# Editing a nanobody against a Peribacillus DUF2508 protein

The target was a DUF2508 domain-containing protein from Peribacillus, possibly just one domain of it. The site considered here was a helical surface mixing aromatic, aliphatic and charged side chains.

Target sequence: MFFRKKKRLRNEFNEALIEELEQLKRNWHNQKSLLEKSVDPSEEVIAQARLAEVKYFYLFREVKRRNVHIQR

Starting nanobody, 120 residues: EVQLVESGGGLVQPGGSLRLSCTTSTSTSGITWRGWYRQAPGKQRELVASIFSLGVTEYADSMKGRFTISRDNARNTVFLEMNNLTTEDTAVYYCNALIEPGGGELYDYWGQGTQVTVSS

A model of the two together, with the target as the first chain:
């Protein structure tokens, strides 16, 4: 009972990490698209795209380091 | 298949400089992150410097401002300029790239490594 309960909580944590990773990936792609479509983009637009990229790859490397399976 | 080819390593005296190059076999449009790692004998591989597709750069704290990562996207090449080298910089230097070829998955590619030796 304890072993199954502990195992399920770990699986839910890993799924939350995977979901967060997918959200960051979507945001990064959206920000990249906005930047690519902009004529003479502002520093704010550029900064937001760069931030989204760094956030995504930081979490990606963290997930990979923890050996969390990404695909389902 | 993507290939990474490193060059520019060699023997240099303390205080000297080297410029490493890493050329990918594909255009940079799919490359999202590139970095340089190094591994000295008996030590773990460590990140030295990285450059993101949108131009953000990051460096390991131990570089002391001596190393500079840069790129030439027209040539599919990333560079590591290493200045004021010491014997502690002796290592094999590896290029690493993360590539998203349009399918939403990231693939991790490594070069063969190039030896840097700092010795008088």
């Amino acid at each position: 009972m304890f072993f199954r309960k502990k195992k399920r909580l770990r699986n839910e944590f890993n799924e939350a990490l995977i979901e967060e990773l997918e959200q960051l990936k979507r945001n990064w792609h959206n920000q990249k698209s906005l930047l690519e479509k902009s004529v003479d983009p502002s520093e704010e637009v550029i900064a937001q795209a760069r931030l989204a990229e760094v956030k995504y790859f930081y979490l990606f490397r963290e997930v990979k380091r923890r050996n969390v399976h990404i695909q389902r | 298949e993507v290939q990474l080819v490193e060059s520019g390593g060699g023997l240099v005296q303390p205080g000297g400089s080297l410029r490493l190059s890493c050329t990918t076999s594909t255009s940079t449009s799919g490359i999202t992150w590139r970095g340089w790692y190094r591994q000295a004998p008996g030590k773990q591989r460590e990140l030295v410097a990285s450059i993101f597709s949108l131009g953000v750069t990051e460096y390991a704290d131990s570089m002391k401002g001596r190393f500079t990562i840069s790129r030439d996207n027209a040539r599919n090449t990333v560079f590591l300029e290493m200045n004021n080298l010491t014997t502690e910089d002796t290592a094999v230097y590896y290029c690493n790239a993360l590539i998203e070829p349009g399918g939403g998955e990231l693939y991790d590619y490594w070069g063969q490594g190039t030896q840097v030796t700092v010795s008088s």

All structures and binding outcomes here were predicted from modelled complexes, and none was measured. Numbering runs sequentially along each chain and follows no antibody scheme. Edits always refer to the binder, and each trial was compared with the parent sequence, meaning the best design up to that point.

## Trial 1: p.Phe52Tyr

Binder Phe52, in CDR2, had no assignable contacts because the starting design could not be placed reliably. Following p.Phe52Tyr, the nanobody was predicted to bind more tightly, and the edit was kept. Tyr52 rested against target Glu53, Val54 and Phe57. A ring with a polar tip plausibly suited this partly charged, partly greasy patch.

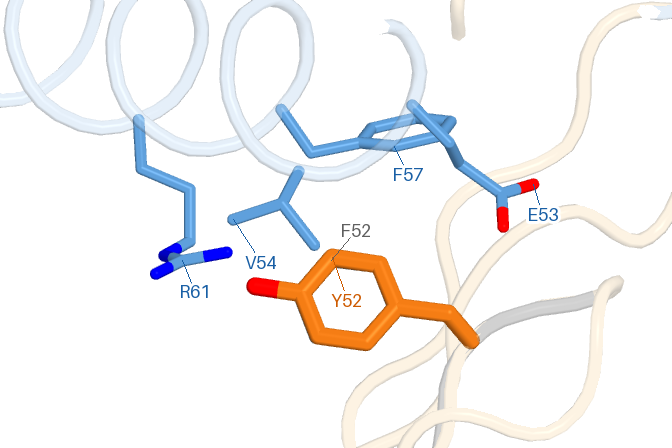
The p.Phe52Tyr edit, with the old side chain gray, the new one orange, and target Glu53, Val54, Phe57 and Arg61 blue. Only one of the repeated predictions is pictured each time, with dashes for its possible hydrogen bonds; the discussion ignores those that don't recur across predictions.

## Trial 2: p.Leu54His

In CDR2, Leu54 lay against target Ala49, Arg50 and Glu53, with backbone hydrogen bonds to the last two. Histidine was predicted to reduce affinity sharply, so the parent sequence stayed. No dependable pose emerged, perhaps because a polar ring could not reproduce leucine's aliphatic fit.

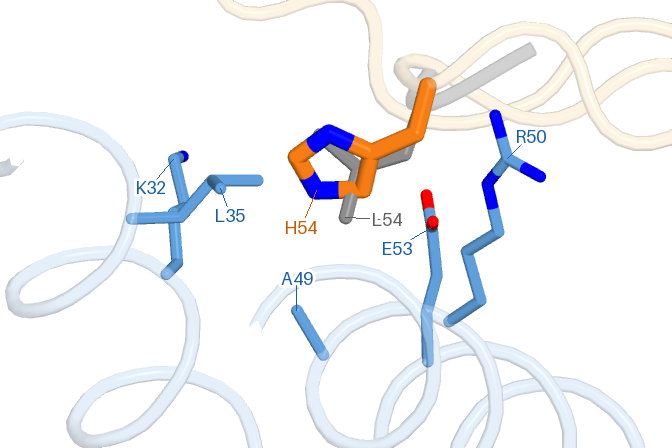
The p.Leu54His edit beside target Lys32, Leu35, Ala49, Arg50 and Glu53.

## Trial 3: p.Val56Thr

Val56, also in CDR2, touched target Arg50 and Val54. The p.Val56Thr variant showed essentially unchanged predicted binding and was not adopted. Threonine, similar in shape, retained only the Val54 contact, suggesting that touching Arg50 from here mattered little.

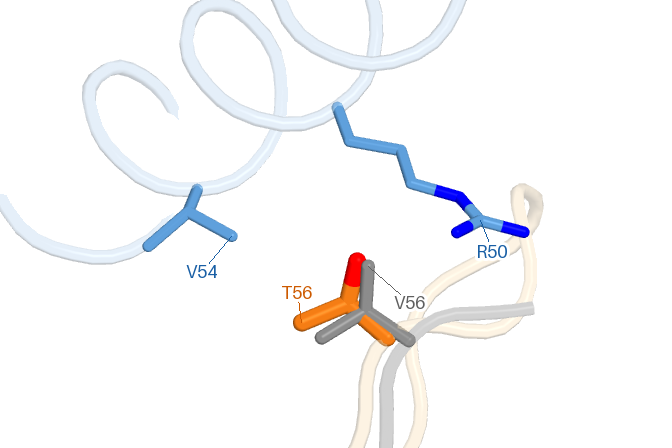
The p.Val56Thr edit beside target Arg50 and Val54.

## Trial 4: p.Tyr52Leu and p.Leu54Glu

Binder Tyr52 covered target Glu53, Val54 and Phe57, while binder Leu54 met target Ala49, Arg50 and Glu53. Following both edits, binding was expected to be far weaker, and the pair was dropped. The complex had no reliable arrangement. Losing the ring or bringing an acid near target Glu53 could each have hurt.

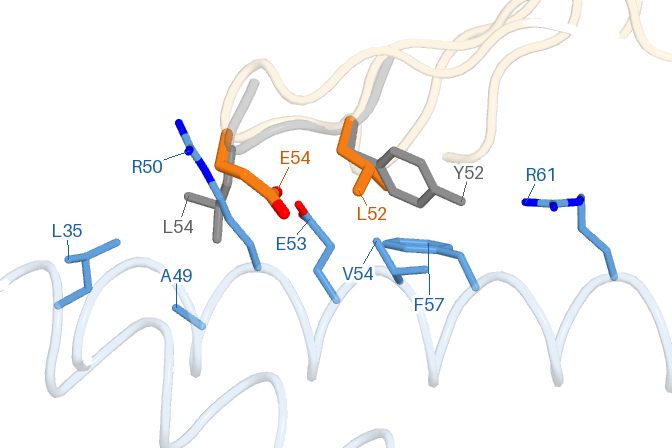
The p.Tyr52Leu and p.Leu54Glu variant overlaid on the parent's pose, near target Arg50, Glu53, Val54 and Phe57.

## Trial 5: p.Tyr52Glu

This edit replaced the binder ring lying on target Glu53, Val54 and Phe57 with an acid. It was predicted to reduce affinity greatly and was discarded. The nanobody could not be positioned with confidence. Glutamate probably both sacrificed aromatic packing and repelled target Glu53.

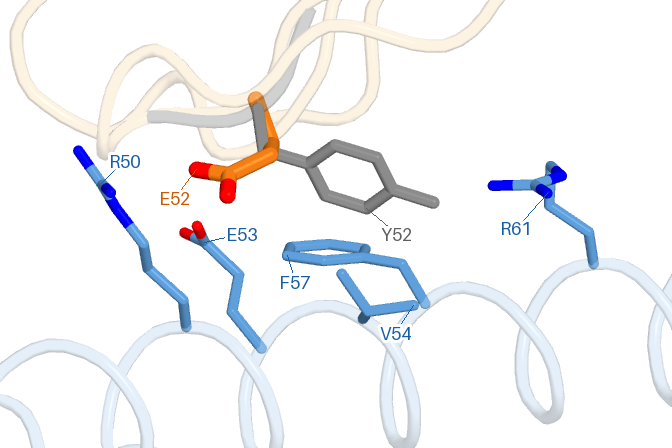
The p.Tyr52Glu variant overlaid on the parent's pose, near target Glu53, Val54, Phe57 and Arg61.

## Trial 6: p.Leu54Lys

Lysine replaced the binder leucine that contacted target Ala49, Arg50 and Glu53. The variant showed reduced predicted binding, so leucine stayed. Again the pose was uncertain. Although lysine might have paired with target Glu53, this result and the histidine one suggested that nonpolar fit mattered more.

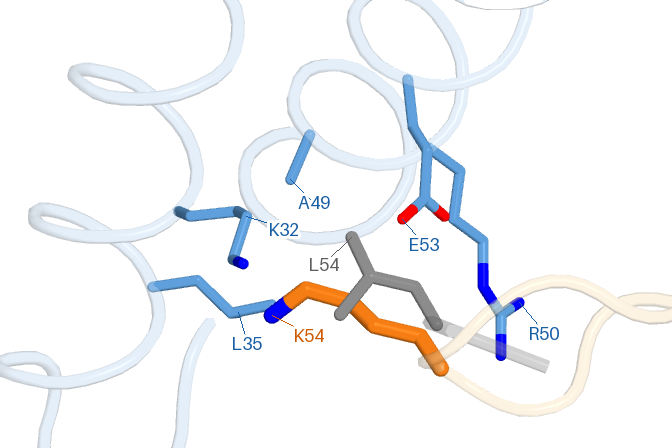
The p.Leu54Lys variant overlaid on the parent's pose, near target Leu35, Ala49, Arg50 and Glu53.

## Trial 7: p.Thr32Gln and p.Arg34Met

In CDR1, Thr32 touched target Trp28 and Phe57, whereas binder Arg34 had no consistent partner. Following these edits, the nanobody was predicted to bind more tightly, and both were carried forward. Gln32 met the same rings, Met34 made no lasting target contact, and binder Glu105 gained a contact with target Arg72. Better packing or an indirect loop adjustment was possible, but neither edit was tested alone.

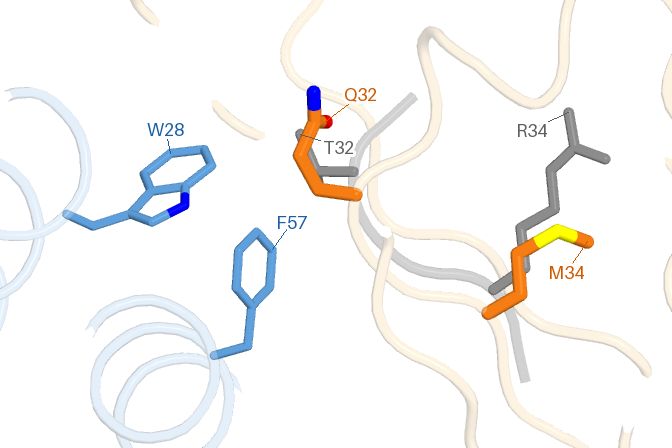
The p.Thr32Gln and p.Arg34Met edits with target Trp28 and Phe57.

## Trial 8: p.Tyr52Leu, p.Leu54Gln and p.Asp108Ser

By now, binder Tyr52 also hydrogen-bonded to target Arg61, and binder Leu54 also reached target Leu35. Asp108, in CDR3, formed a salt bridge with target Lys64. Together the edits were predicted to reduce affinity severely, and none was kept. No trustworthy pose remained, plausibly because aromatic packing, aliphatic packing and a charge pair were disturbed at once.

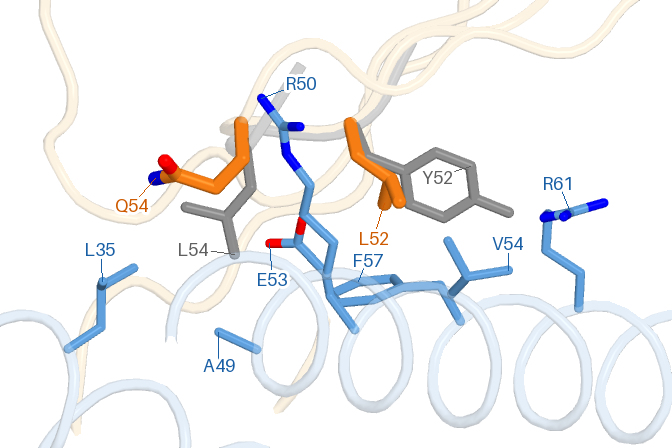
The p.Tyr52Leu and p.Leu54Gln edits overlaid on the parent's pose, near target Leu35, Glu53, Phe57 and Arg61.

## Trial 9: p.Leu106Ile

Leu106, in CDR3, sat against target Tyr56, Phe57 and Phe60. The p.Leu106Ile variant showed improved predicted binding and became the parent sequence. Isoleucine touched the same rings, while binder Glu105 lost its contact with target Arg72. The contacts did not explain the gain, though branching nearer the backbone may have fitted this aromatic cluster better.

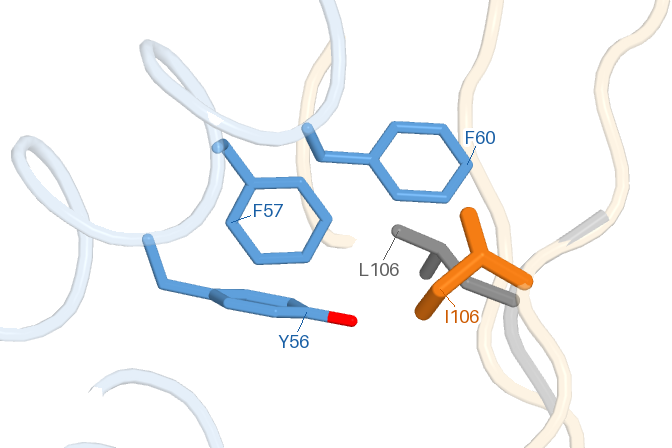
The p.Leu106Ile edit beside target Tyr56, Phe57 and Phe60.

## Trial 10: p.Gln32Asp, p.Trp33Tyr and p.Gly103Asn

Binder Gln32 contacted target Trp28 and Phe57, its CDR1 neighbor Trp33 contacted target Phe57 and Arg61, and CDR3's Gly103 had no regular partner. Following the edits, the nanobody was expected to bind about as tightly as the parent sequence, which was retained. Asp32 and Tyr33 preserved the packing, although the acid lay near target Glu53, and Asn103 stayed unengaged. Binder Glu100 lost its salt bridge to target Lys25 and hydrogen bond to target His29. A different aromatic at binder position 33 seemed tolerable in this combination.

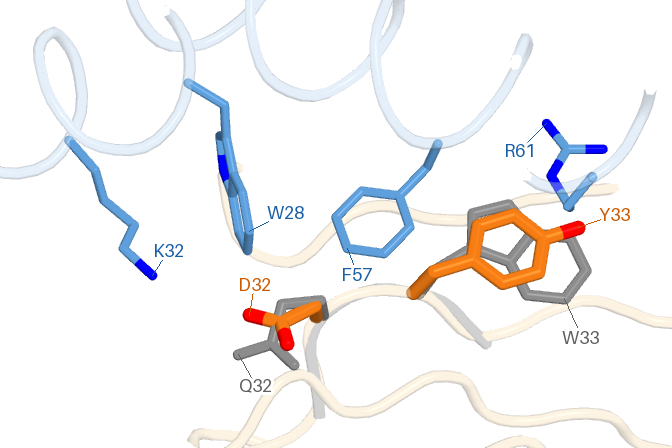
The p.Gln32Asp and p.Trp33Tyr edits with target Trp28, Lys32, Phe57 and Arg61.

## Trial 11: p.Trp33Glu, p.Leu54Tyr and p.Val56Tyr

Binder Trp33 leaned on target Phe57 and Arg61, while binder Leu54 and Val56 covered the patch around target Arg50. The edits were predicted to reduce affinity heavily and were rejected. The nanobody bound in a different modelled orientation, with Glu33 pairing with target Lys64, Tyr54 meeting target Glu53 and Phe57, and Tyr56 only grazing target Arg61. Removing one large ring and adding bulk elsewhere probably spoiled the original fit.

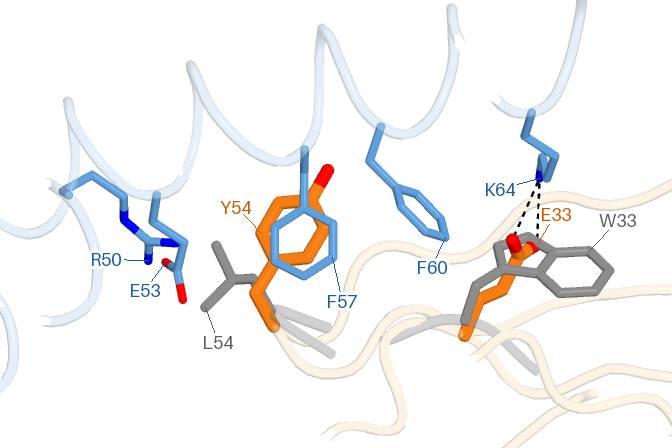
The p.Leu54Tyr and p.Trp33Glu edits, with the parent overlaid on the variant's pose, near target Glu53, Phe57 and Lys64.

## Trial 12: p.Gln32Asp

Binder Gln32, resting on target Trp28 and Phe57, was here edited alone. The variant showed roughly unchanged predicted binding, so glutamine stayed. Aspartate kept both ring contacts while sitting near the like charge of target Glu53, suggesting that any repulsion was small or offset.

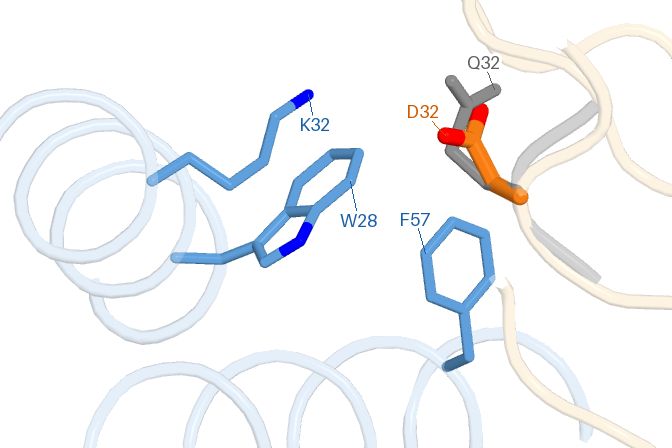
The p.Gln32Asp edit beside target Trp28, Lys32 and Phe57.

## Trial 13: p.Gln32Asp, p.Pro101Arg and p.Gly103Asn

Binder Gln32 touched target Trp28 and Phe57, while Pro101 and Gly103 in CDR3 had no persistent target contacts. Following these edits, tighter binding was predicted, and all three entered the parent sequence. Asp32 kept its packing and formed a salt bridge with target Lys32, though still near target Glu53. Neither Arg101 nor Asn103 engaged the target consistently.

Aspartate alone had been neutral, so the gain apparently needed one or both CDR3 edits. Replacing proline and glycine can change a loop's preferred shape, which may have helped the nanobody settle.

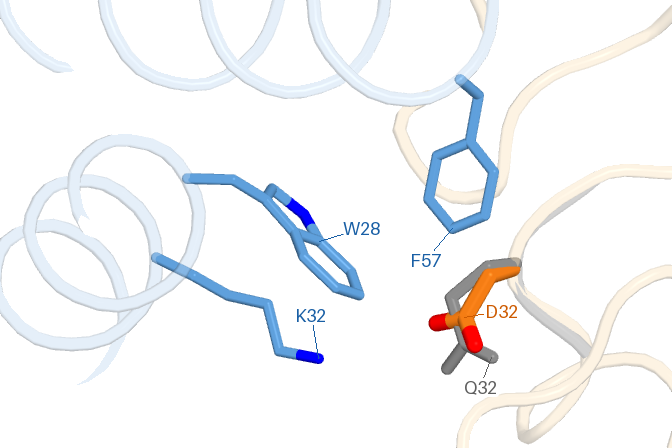
The p.Gln32Asp edit with target Trp28, Lys32 and Phe57.

## Trial 14: p.Tyr52Arg

Binder Tyr52 lay across target Glu53, Val54 and Phe57 and hydrogen-bonded to target Arg61. Arginine was predicted to reduce affinity sharply and was not kept. It touched only target Glu53 and Val54. Farther away, binder Glu100 lost target Trp28, and binder Ile106 lost target Phe57. The tyrosine therefore seemed to help seat the wider interface.

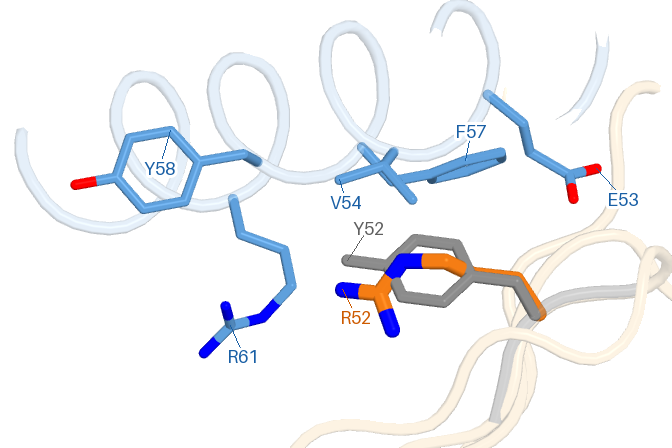
The p.Tyr52Arg edit beside target Glu53, Val54, Phe57, Tyr58 and Arg61.

## Trial 15: p.Leu98Arg, p.Gly104Pro and p.Asp108Glu

In CDR3, Leu98 contacted target Phe57, Phe60 and Arg61, Gly104 made a backbone hydrogen bond to target Lys25, and Asp108 paired with target Lys64. The variant showed greatly reduced predicted binding and was dropped. The nanobody shifted, leaving Arg98 and Glu108 without stable partners and Pro104 against target Leu21, Phe60 and Ile70. Binder Trp33 also lost target Arg61, and binder Leu54 lost target Leu35. A charge at a hydrophobic contact or a stiffened loop could have been responsible.

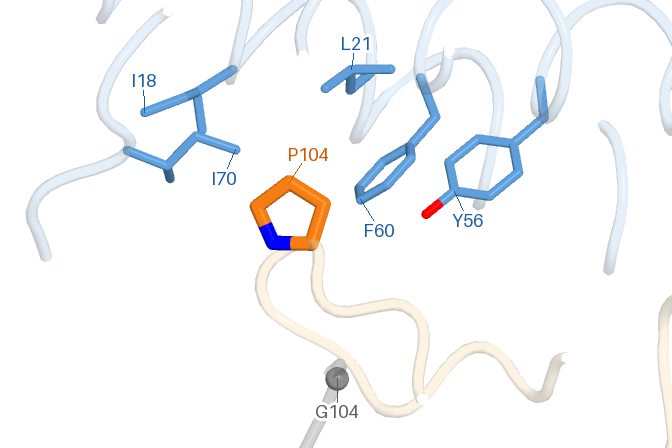
The p.Gly104Pro edit, with the parent overlaid on the variant's pose, near target Leu21, Phe60 and Ile70.

## Trial 16: p.Ser53Asp, p.Leu54Ile and p.Gly104Leu

Ser53, in CDR2, hydrogen-bonded to target Glu53. Binder Leu54 met target Leu35, Ala49, Arg50 and Glu53, and binder Gly104 bonded through its backbone to target Lys25. Following the edits, far weaker binding was predicted, and the parent sequence stood. No convincing pose was found. An acid facing target Glu53 was a plausible cause, but altered branching or added loop bulk could also have contributed.

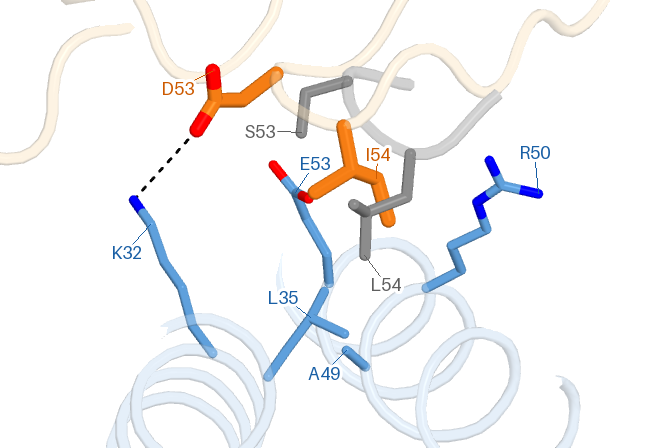
The p.Leu54Ile and p.Ser53Asp edits with target Lys32, Leu35, Ala49, Arg50 and Glu53.

## Trial 17: p.Ser53Ile and p.Leu98Val

Binder Ser53 bonded to target Glu53, and binder Leu98 reached target Phe57, Phe60 and Arg61. The pair was predicted to reduce affinity greatly and was discarded. In a different pose, Ile53 touched target Trp28 and Val98 touched only target Phe60. Losing the hydroxyl, shortening the leucine, or both may have unseated the nanobody.

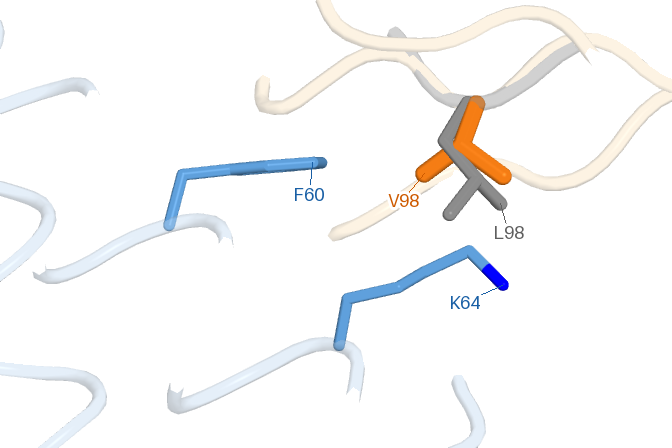
The p.Leu98Val edit, with the parent overlaid on the variant's pose, near target Phe60 and Lys64.

## Trial 18: p.Asp32Tyr and p.Tyr52Ser

Binder Asp32 touched target Trp28 and Phe57 and paired with target Lys32, while binder Tyr52 engaged target Glu53, Val54, Phe57 and Arg61. The variant showed much weaker predicted binding and was not adopted. Tyr32 spread over target Trp28, Glu53, Tyr56 and Phe57 and hydrogen-bonded to the target backbone, but the salt bridge disappeared. Ser52 reached only target Glu53, and binder Trp33 and Leu98 both lost target Arg61. The added contacts apparently could not make up for these losses.

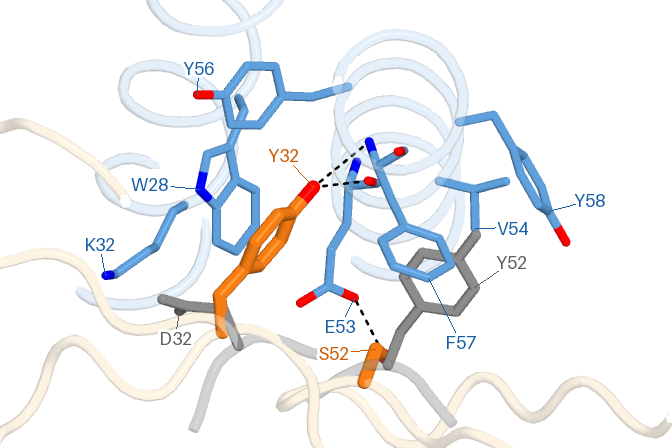
The p.Asp32Tyr and p.Tyr52Ser edits with target Trp28, Lys32, Glu53, Val54, Tyr56 and Phe57.

## What this target wants from a binder

The best design came from trial 13 and was predicted to bind far better than the start, with a confidently modelled interface. It carried p.Thr32Asp, p.Arg34Met, p.Phe52Tyr, p.Pro101Arg, p.Gly103Asn and p.Leu106Ile.

Final sequence: EVQLVESGGGLVQPGGSLRLSCTTSTSTSGIDWMGWYRQAPGKQRELVASIYSLGVTEYADSMKGRFTISRDNARNTVFLEMNNLTTEDTAVYYCNALIERGNGEIYDYWGQGTQVTVSS

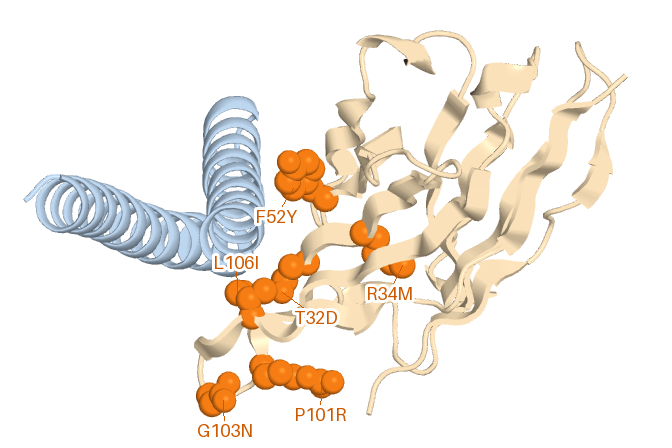
The whole final complex, with the target pale blue, the binder pale orange, and side chains differing from the start as orange spheres.

The predictions favored a hydrophobic core around target Phe57, built from binder Trp33, Tyr52, Leu98 and Ile106. Single edits gave the firmest preferences in the binder: tyrosine at 52, leucine at 54 beside target Ala49 and Arg50, and isoleucine over leucine at 106. Position 56 tolerated threonine.

Around that core, the favored model paired binder Asp32, Glu58, Glu100 and Asp108 with target Lys32, Arg61, Lys25 and Lys64, respectively, although no trial established what each bridge was worth. It also kept small binder residues for hydrogen bonding, Ser53 and Gly104.

The predictions argued most clearly against putting a charge at binder position 52 or 54. Changes at binder positions 53, 98, 104 and 108 also looked risky, though they were tried only in combination.